User: The target is GlpE, a thiosulfate sulfurtransferase from Gammaproteobacteria: METFTEITPEQAFELVENEGGTLCDIRDARRYAYSHAQEAFHLTNESYGHLLDEVDYDEPLIIMCYHGVSSRNTAQFLVEQGFEQVYSVKGGFDGWVHAGLPIETAY

The starting minibinder is: SEEAERFLQEVVRRIREAMEENGPNWEEAAQQVLQEVIRRIEEEMEEEEETEEERRRRRRLIIILQPTFKFLVFTKRQEEEEEEEEEEEEEEEQ

Predicted starting complex, target first:
Amino acid sequence: METFTEITPEQAFELVENEGGTLCDIRDARRYAYSHAQEAFHLTNESYGHLLDEVDYDEPLIIMCYHGVSSRNTAQFLVEQGFEQVYSVKGGFDGWVHAGLPIETAY
Amino acid sequence: SEEAERFLQEVVRRIREAMEENGPNWEEAAQQVLQEVIRRIEEEMEEEEETEEERRRRRRLIIILQPTFKFLVFTKRQEEEEEEEEEEEEEEEQ
């Protein structure tokens, strides 16, 4: 039975920096535009096709929401689509900021 | 290609509009839009003047539409679940 793995923000950062992982932010456009994790891909209905073109099924996908709850559902959906390494970030973007990891802002 | 991306964005927009306009019947309405788009693409593929390259391109559009539709349905249901979780104690009047 295949499922996603929950990881800390620090672990997500390492996957992105060292293992070719793609960090996906599923928060709404307003929240994403205001502030998001460095290099995070905004995953939306409109960008999902682009994600499928750019990420191979054996590459890590890391899913982040605001608090780490809804990202689990999206991570499970992606596992069901055939992605082999899917992760959900514990604490979401809130946890990312608390950990002091790099962000991008509109200001 | 830019043309394919614009086409996919337009299809997503049409499906989301069907979802919004049809209330409790949103999934059936969205499926009808998807099937109409696929049917139109298939008709264009059968036209005599199409090159093999054009036919292959249209086939790839159909291949991408299915997973895109699955994601749309998934996100719509996720939005409904989040609303239910946040409003369990509150009444929603339409």

How does it sit on the target?

Model: Every structure and outcome here is computed, with designs judged at the predicted interface rather than measured. The binder's third helix makes most of the contact. Its Phe71 rests against target Leu43, Asn45, Tyr48 and Phe77, and its Phe74 against target Asn73, Thr74 and Phe77. Binder Pro67 meets target Leu52, while binder Leu72 and Thr75 touch target Asn45, the threonine with a hydrogen bond. From the first helix, Val12 lies against the target's loop residues Asn45 and Glu46, and Arg16 forms a salt bridge with that glutamate. This design is the reference until a variant beats it.

User: Which direction does binding move with Arg16→Ala and Phe71→Ile?

Model: Sharply downward, in the prediction. The variant cannot be placed reliably on the target, so its contacts are unknown. Alanine cannot form the salt bridge to target Glu46, and isoleucine lacks the broad aromatic ring, but this pair doesn't separate the two losses.

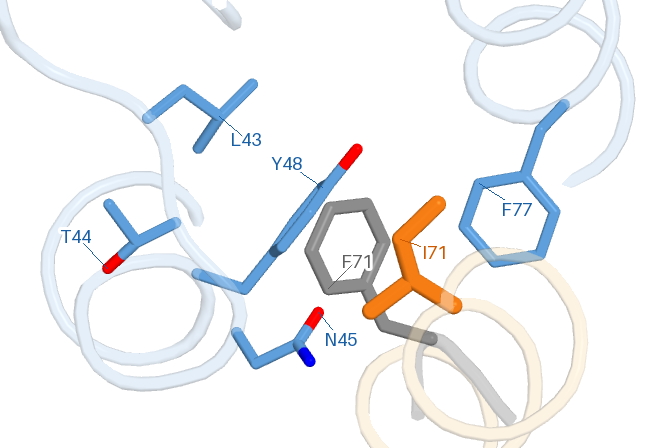
Phe71→Ile beside target Leu43, Asn45, Tyr48 and Phe77, with the old side chain gray, the new one orange and target residues blue. Throughout, dashed lines are the polar contacts of just the one model drawn; the text goes by what most predictions agree on, which may be fewer bonds.

User: Does the variant with Val12→Ile and Phe71→Leu bind less or more avidly than the reference?

Model: About equally, as modelled, so neither mutation is kept. Ile12 holds target Glu46 but loses Asn45, and Leu71 retains target Asn45, Tyr48 and Phe77 but loses Leu43. The binder shifts and finds other contacts, including a salt bridge from its Arg60 to target Asp53, which may compensate.

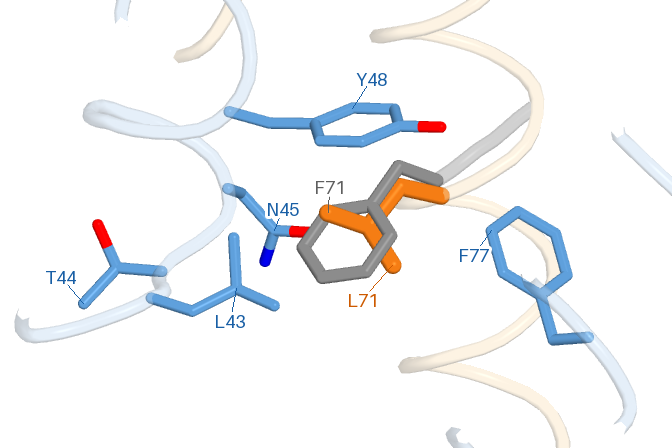
Phe71→Leu among target Leu43, Asn45, Tyr48 and Phe77.

User: Tell me whether Thr68→Ser with Glu82→Lys affects binding.

Model: It isn't predicted to. On the third helix, position 68 only grazes the area of target Tyr48 with either side chain, and Lys82 gives up a faint contact with target Ser70. The binder moves and its Phe71 reaches target Thr44, but the reference stands.

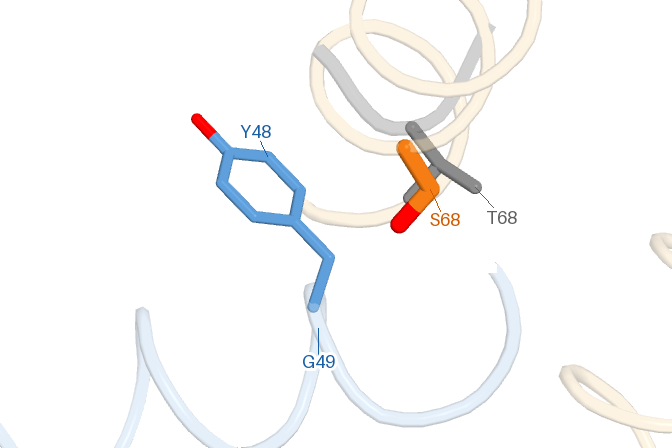
Thr68→Ser near target Tyr48 and Gly49.

User: What does Lys70→Asp do to affinity?

Model: Nothing meaningful; predicted affinity holds steady, though the pose changes. Both side chains merely brush target Phe77 and Gln81, which may be why reversing the charge matters so little.

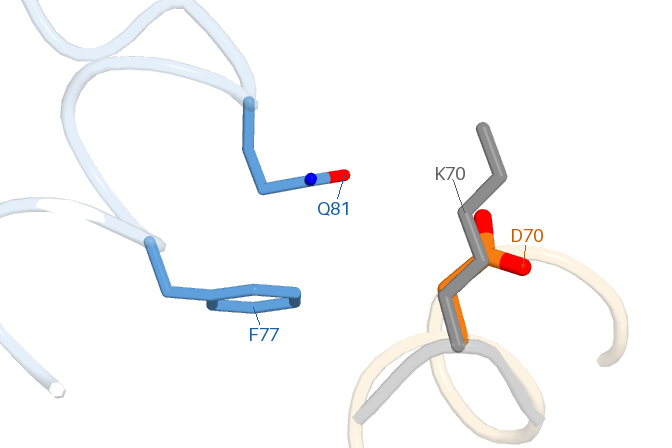
Lys70→Asp near target Phe77 and Gln81.

User: Where does the variant with Leu72→Glu and Phe74→Ser land relative to the reference?

Model: Far below it, with no dependable predicted pose. Leu72 lies against target Asn45, and Phe74 covers target Asn73, Thr74 and Phe77. A charge and a small polar group probably cover those surfaces poorly, though either mutation could be responsible.

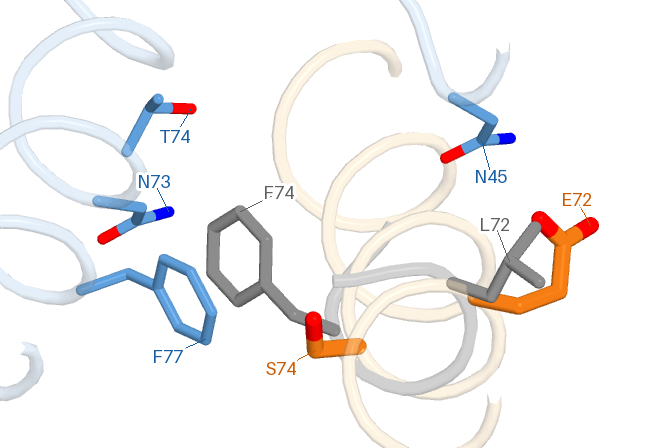
Leu72→Glu and Phe74→Ser laid onto the earlier design's pose, with target Asn45, Asn73, Thr74 and Phe77.

User: Which way does binding go with Lys70→Arg and Phe71→Met?

Model: Nowhere; the prediction stays flat. Arg70 turns a glancing contact into packing against target Phe77 and a hydrogen bond to target Gln81. Met71 keeps target Leu43, Tyr48 and Phe77 but loses Asn45. A flexible hydrophobic chain seems able to stand in for the ring, at least alongside Arg70.

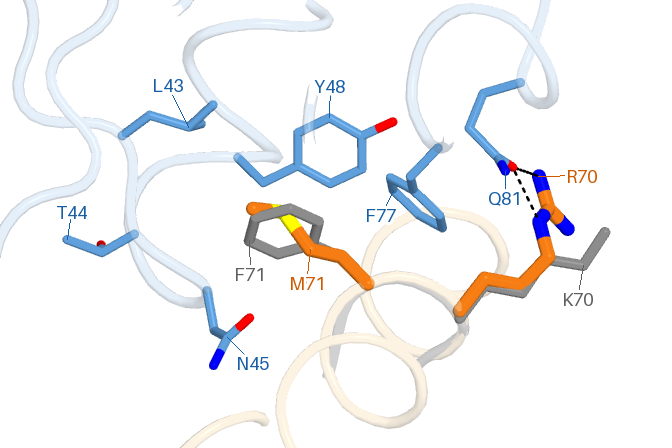
Lys70→Arg and Phe71→Met with target Leu43, Asn45, Tyr48, Phe77 and Gln81.

User: Is binding less or more avid with Arg16→Glu and Phe74→Asn?

Model: Less avid, by the computation. Glu16 hydrogen-bonds to target Asn45, but puts a negative charge beside target Glu46 in place of the salt bridge. Asn74 hydrogen-bonds to target Asn73 and still meets Phe77, but loses target Thr74. Repulsion and reduced packing may both contribute.

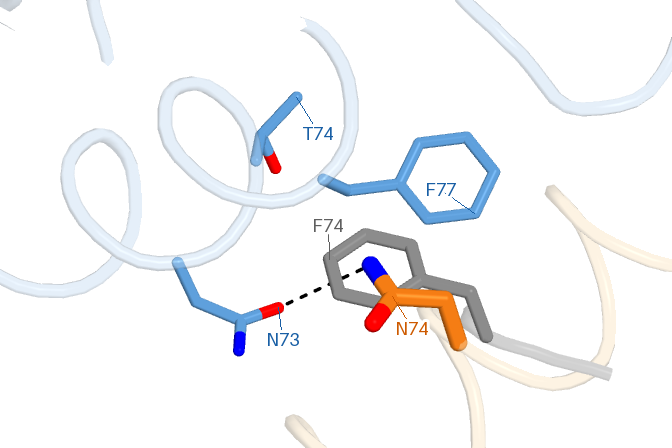
Phe74→Asn beside target Asn73, Thr74 and Phe77.

User: Do Lys70→Leu and Leu72→Val affect how the binder binds?

Model: They don't appear to in the prediction. Leu70 skims target Phe77 and Gln81 as lysine does, and Val72 preserves the contact with target Asn45, so a smaller hydrophobic residue seems adequate there.

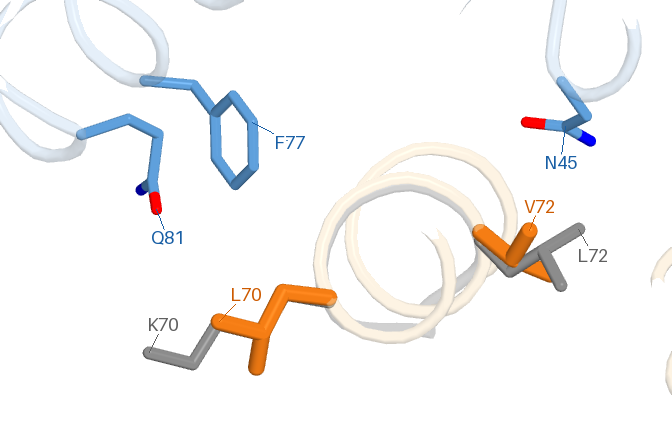
Lys70→Leu and Leu72→Val with target Asn45, Phe77 and Gln81.

User: How does affinity respond to Ile64→Val?

Model: It is expected to hold steady. The binder resettles, and this third-helix position trades a faint touch on target Asp53 for an equally faint one on target Gly49.

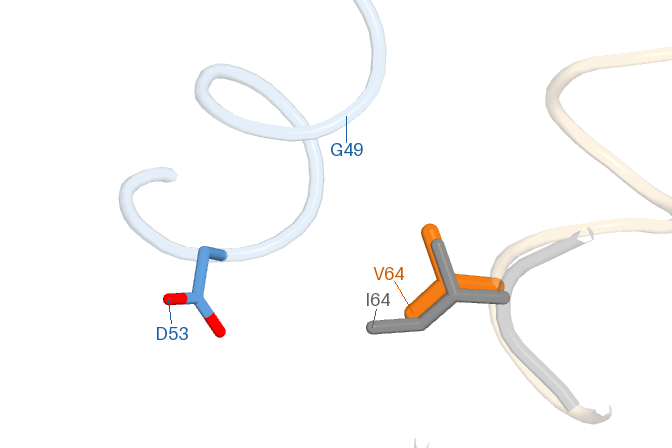
Ile64→Val near target Gly49 and Asp53.

User: Where does Phe71→Ile land on its own?

Model: Far below the reference, which is still the starting design, and no trustworthy pose is predicted. This mutation is therefore damaging even with Arg16 intact. Leucine and methionine are tolerated here in paired variants, so losing aromaticity is unlikely to be the whole explanation. Isoleucine branches right beside the backbone, and that shape may fit badly against target Tyr48 and Phe77.

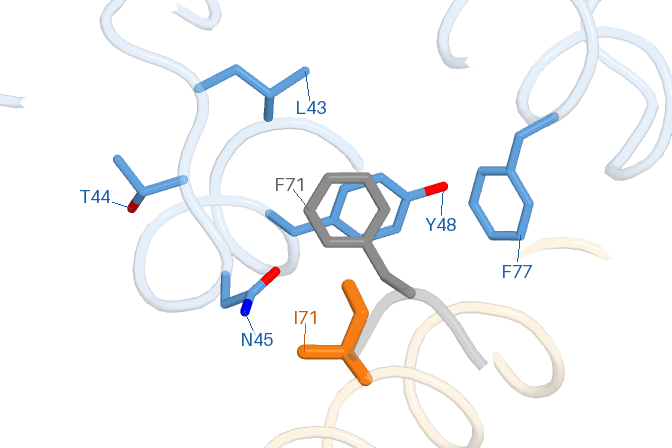
Phe71→Ile among target Leu43, Asn45, Tyr48 and Phe77.

User: Which direction does binding move with Glu92→Gln and Glu93→Tyr?

Model: Upward, as predicted, and this variant becomes the reference. Neither glutamate, at the far end of the third helix, has a lasting target contact. Now Gln92 lies against target Tyr66 and hydrogen-bonds to it, Tyr93 meets target Tyr34, and binder Phe71 adds target Thr44. The tail seems to gain a foothold, though the credit can't be divided between the mutations.

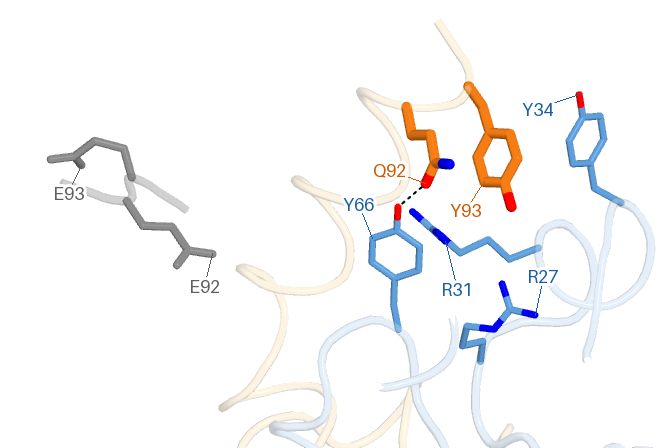
Glu92→Gln and Glu93→Tyr with target Arg27, Arg31, Tyr34 and Tyr66, the old binder laid onto the new pose.

User: Does adding Lys70→Asp and Glu82→Arg make binding less or more avid?

Model: Neither, as modelled. Lys70 leans on target Phe77 in this reference, whereas Asp70 hardly reaches it, and Arg82 only grazes target Ile26 and Ser70. A salt bridge appears between binder Glu90 and target Arg31, without a net gain.

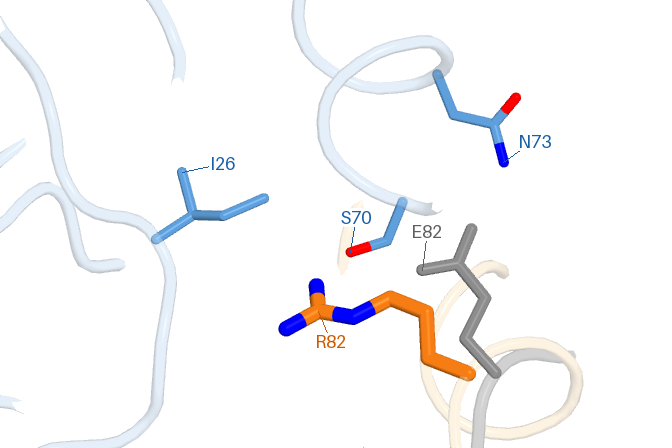
Glu82→Arg near target Ile26, Ser70 and Asn73.

User: Tell me whether Arg16→Gln with Thr75→Leu affects binding.

Model: It seems to: predicted binding weakens greatly, and no reliable pose emerges. Glutamine lacks the charge that pairs with target Glu46, and leucine lacks the hydroxyl that bonds to target Asn45. Losing both polar links to one loop is a plausible cause, though their shares are unknown.

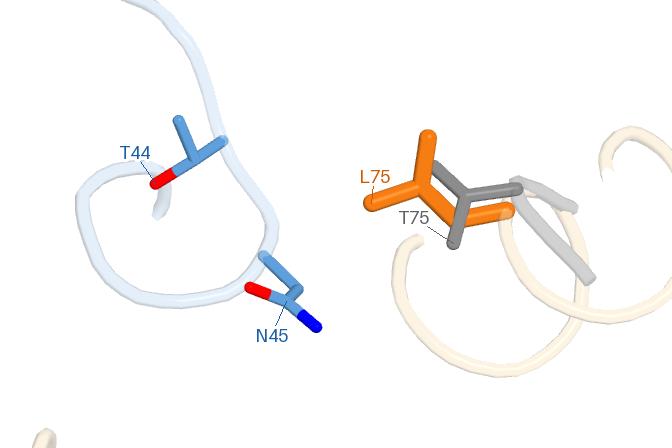
Thr75→Leu beside target Thr44 and Asn45.

User: What does Glu88→Phe do to affinity?

Model: Nothing meaningful in the prediction. Neither side chain at this tail position stays in contact with the target, so the ring apparently has nothing to grip.

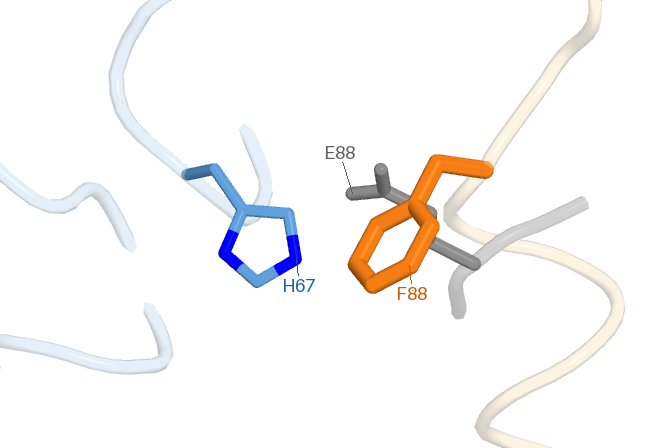
Glu88→Phe with target His67.

User: Where does the variant with Glu89→Leu and Tyr93→Asp land?

Model: On par with the reference, as computed. Glu89 forms salt bridges with target Arg27 and Arg31, and Tyr93 touches target Tyr34, while neither replacement holds a contact. The contacts don't explain the level result, which cautions against calling Tyr93 essential.

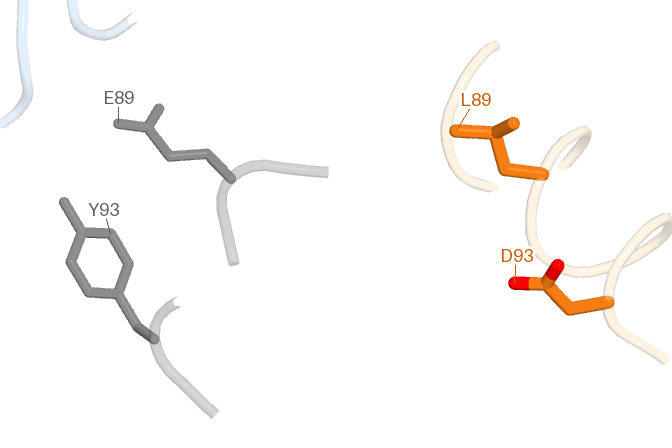
Glu89→Leu and Tyr93→Asp, the old binder laid onto the new pose.

User: Which way does binding move with Thr68→Ile and Phe71→Ala?

Model: Steeply downward in the prediction, leaving the placement uncertain. Thr68 only skirts the target, whereas Phe71 spans the patch from target Leu43 to Phe77. Alanine would leave that patch largely bare, making it the likelier cause, although the bulkier Ile68 may contribute.

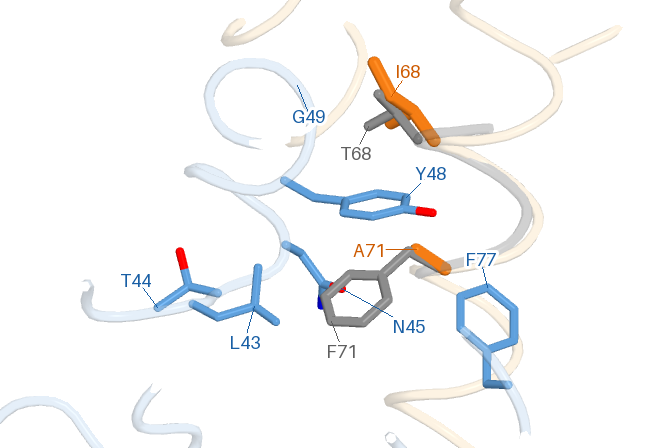
Thr68→Ile and Phe71→Ala with target Leu43, Asn45, Tyr48, Gly49 and Phe77.

User: Does the variant with Gln9→Leu and Leu72→Met bind less or more avidly?

Model: More avidly, by prediction, so both mutations join the reference. Their partners are unchanged: position 9, on the first helix, meets target Glu46, and position 72 meets target Asn45. Binder Glu90 gains a salt bridge to target Arg31, while binder Thr75 loses its packing against Asn45. The new side chains may fit the loop more snugly, but the contacts don't settle this.

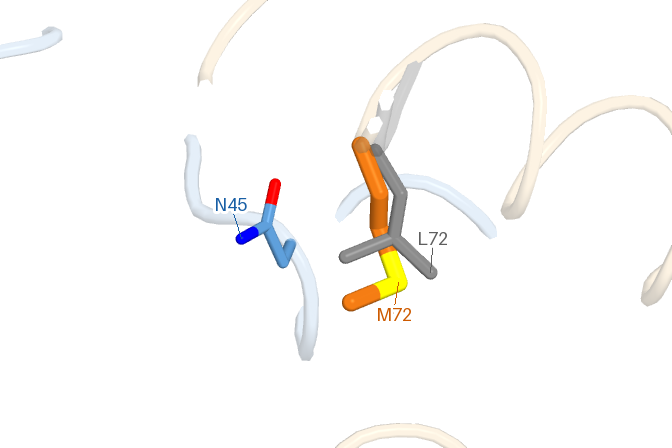
Leu72→Met beside target Asn45.

User: Does Glu86→Asp affect binding?

Model: Not in the prediction. Glu86 rests on target Arg31, with a backbone hydrogen bond, but also sits near the like charge of target Asp28. The shorter aspartate disengages, perhaps shedding attraction and repulsion together. The reference is unchanged.

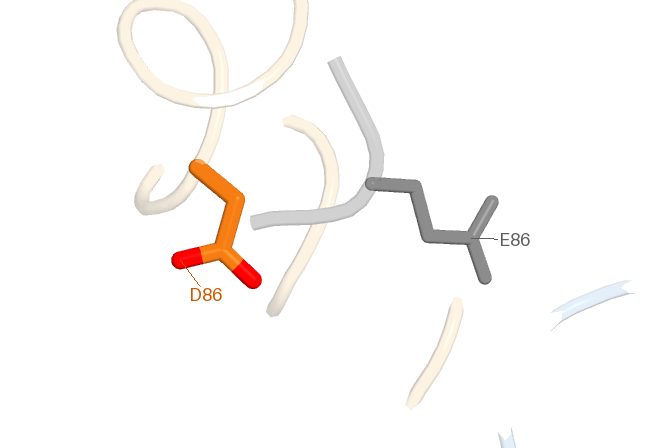
Glu86→Asp, the old binder laid onto the new pose.

User: What does Pro67→Gly do to affinity?

Model: Raises it, as modelled, and the mutation is kept. Proline presses against target Leu52, while glycine only brushes target Tyr48 and Leu52. Elsewhere, binder Val12 gains target Asn45 and binder Ile64 gains target Asp53. Proline interrupts a helix's backbone hydrogen bonds, so removing it may let the third helix settle better.

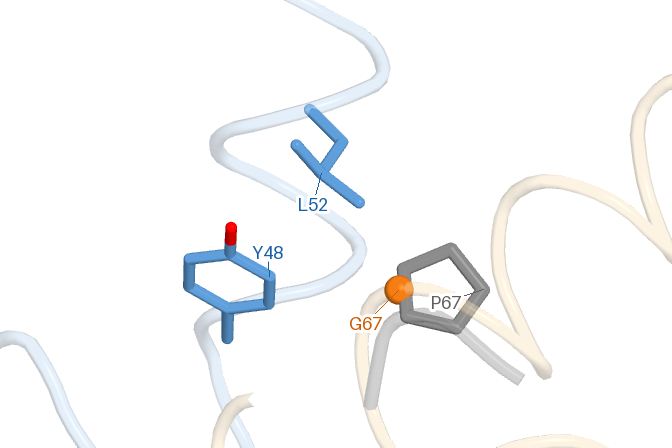
Pro67→Gly near target Tyr48 and Leu52.

User: Which design comes out best overall?

Model: The one carrying Gln9→Leu, Pro67→Gly, Leu72→Met, Glu92→Gln and Glu93→Tyr: SEEAERFLLEVVRRIREAMEENGPNWEEAAQQVLQEVIRRIEEEMEEEEETEEERRRRRRLIIILQGTFKFMVFTKRQEEEEEEEEEEEEEQYQ

It is predicted to bind far better than the start, with a confidently modelled interface.

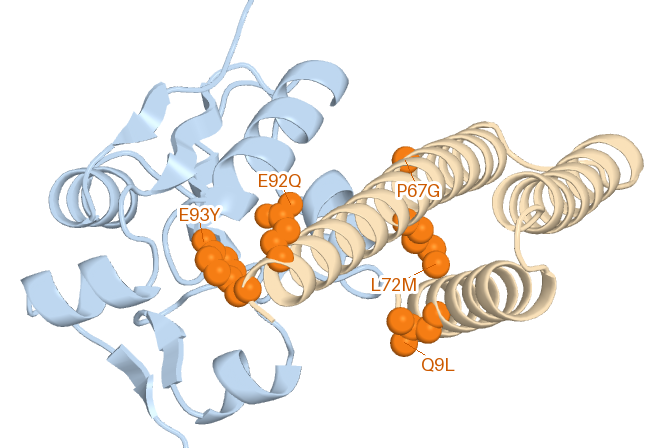
The whole final complex, with the target pale blue, the binder pale orange and side chains that differ from the start as orange spheres.

User: What does this target want from a binder?

Model: The predictions favor a hydrophobic center, with binder Phe71 against target Leu43, Tyr48 and Phe77, and binder Phe74 against target Asn73, Thr74 and Phe77. Leucine or methionine can serve at 71, at least with accompanying mutations. Around target Asn45 and Glu46, they favor nonpolar side chains at binder positions 9, 12 and 72, together with the positive charge of Arg16 and the hydroxyl of Thr75. Glycine is preferred to proline at 67.

At the edges of the final interface, binder Arg60 pairs with target Asp53 and binder Gln78 hydrogen-bonds to target Asn73, though neither is tested by mutation. Binder position 70 accepts varied chemistry. Gln92 and Tyr93 help as a pair, but the tail is not among the final design's main contacts.

The predictions argue most directly against isoleucine at 71. They also disfavor combinations that shrink 71 to alanine, make 74 small and polar, put a negative charge at 72, or remove Arg16 or Thr75, although each of those changes is seen only alongside another mutation.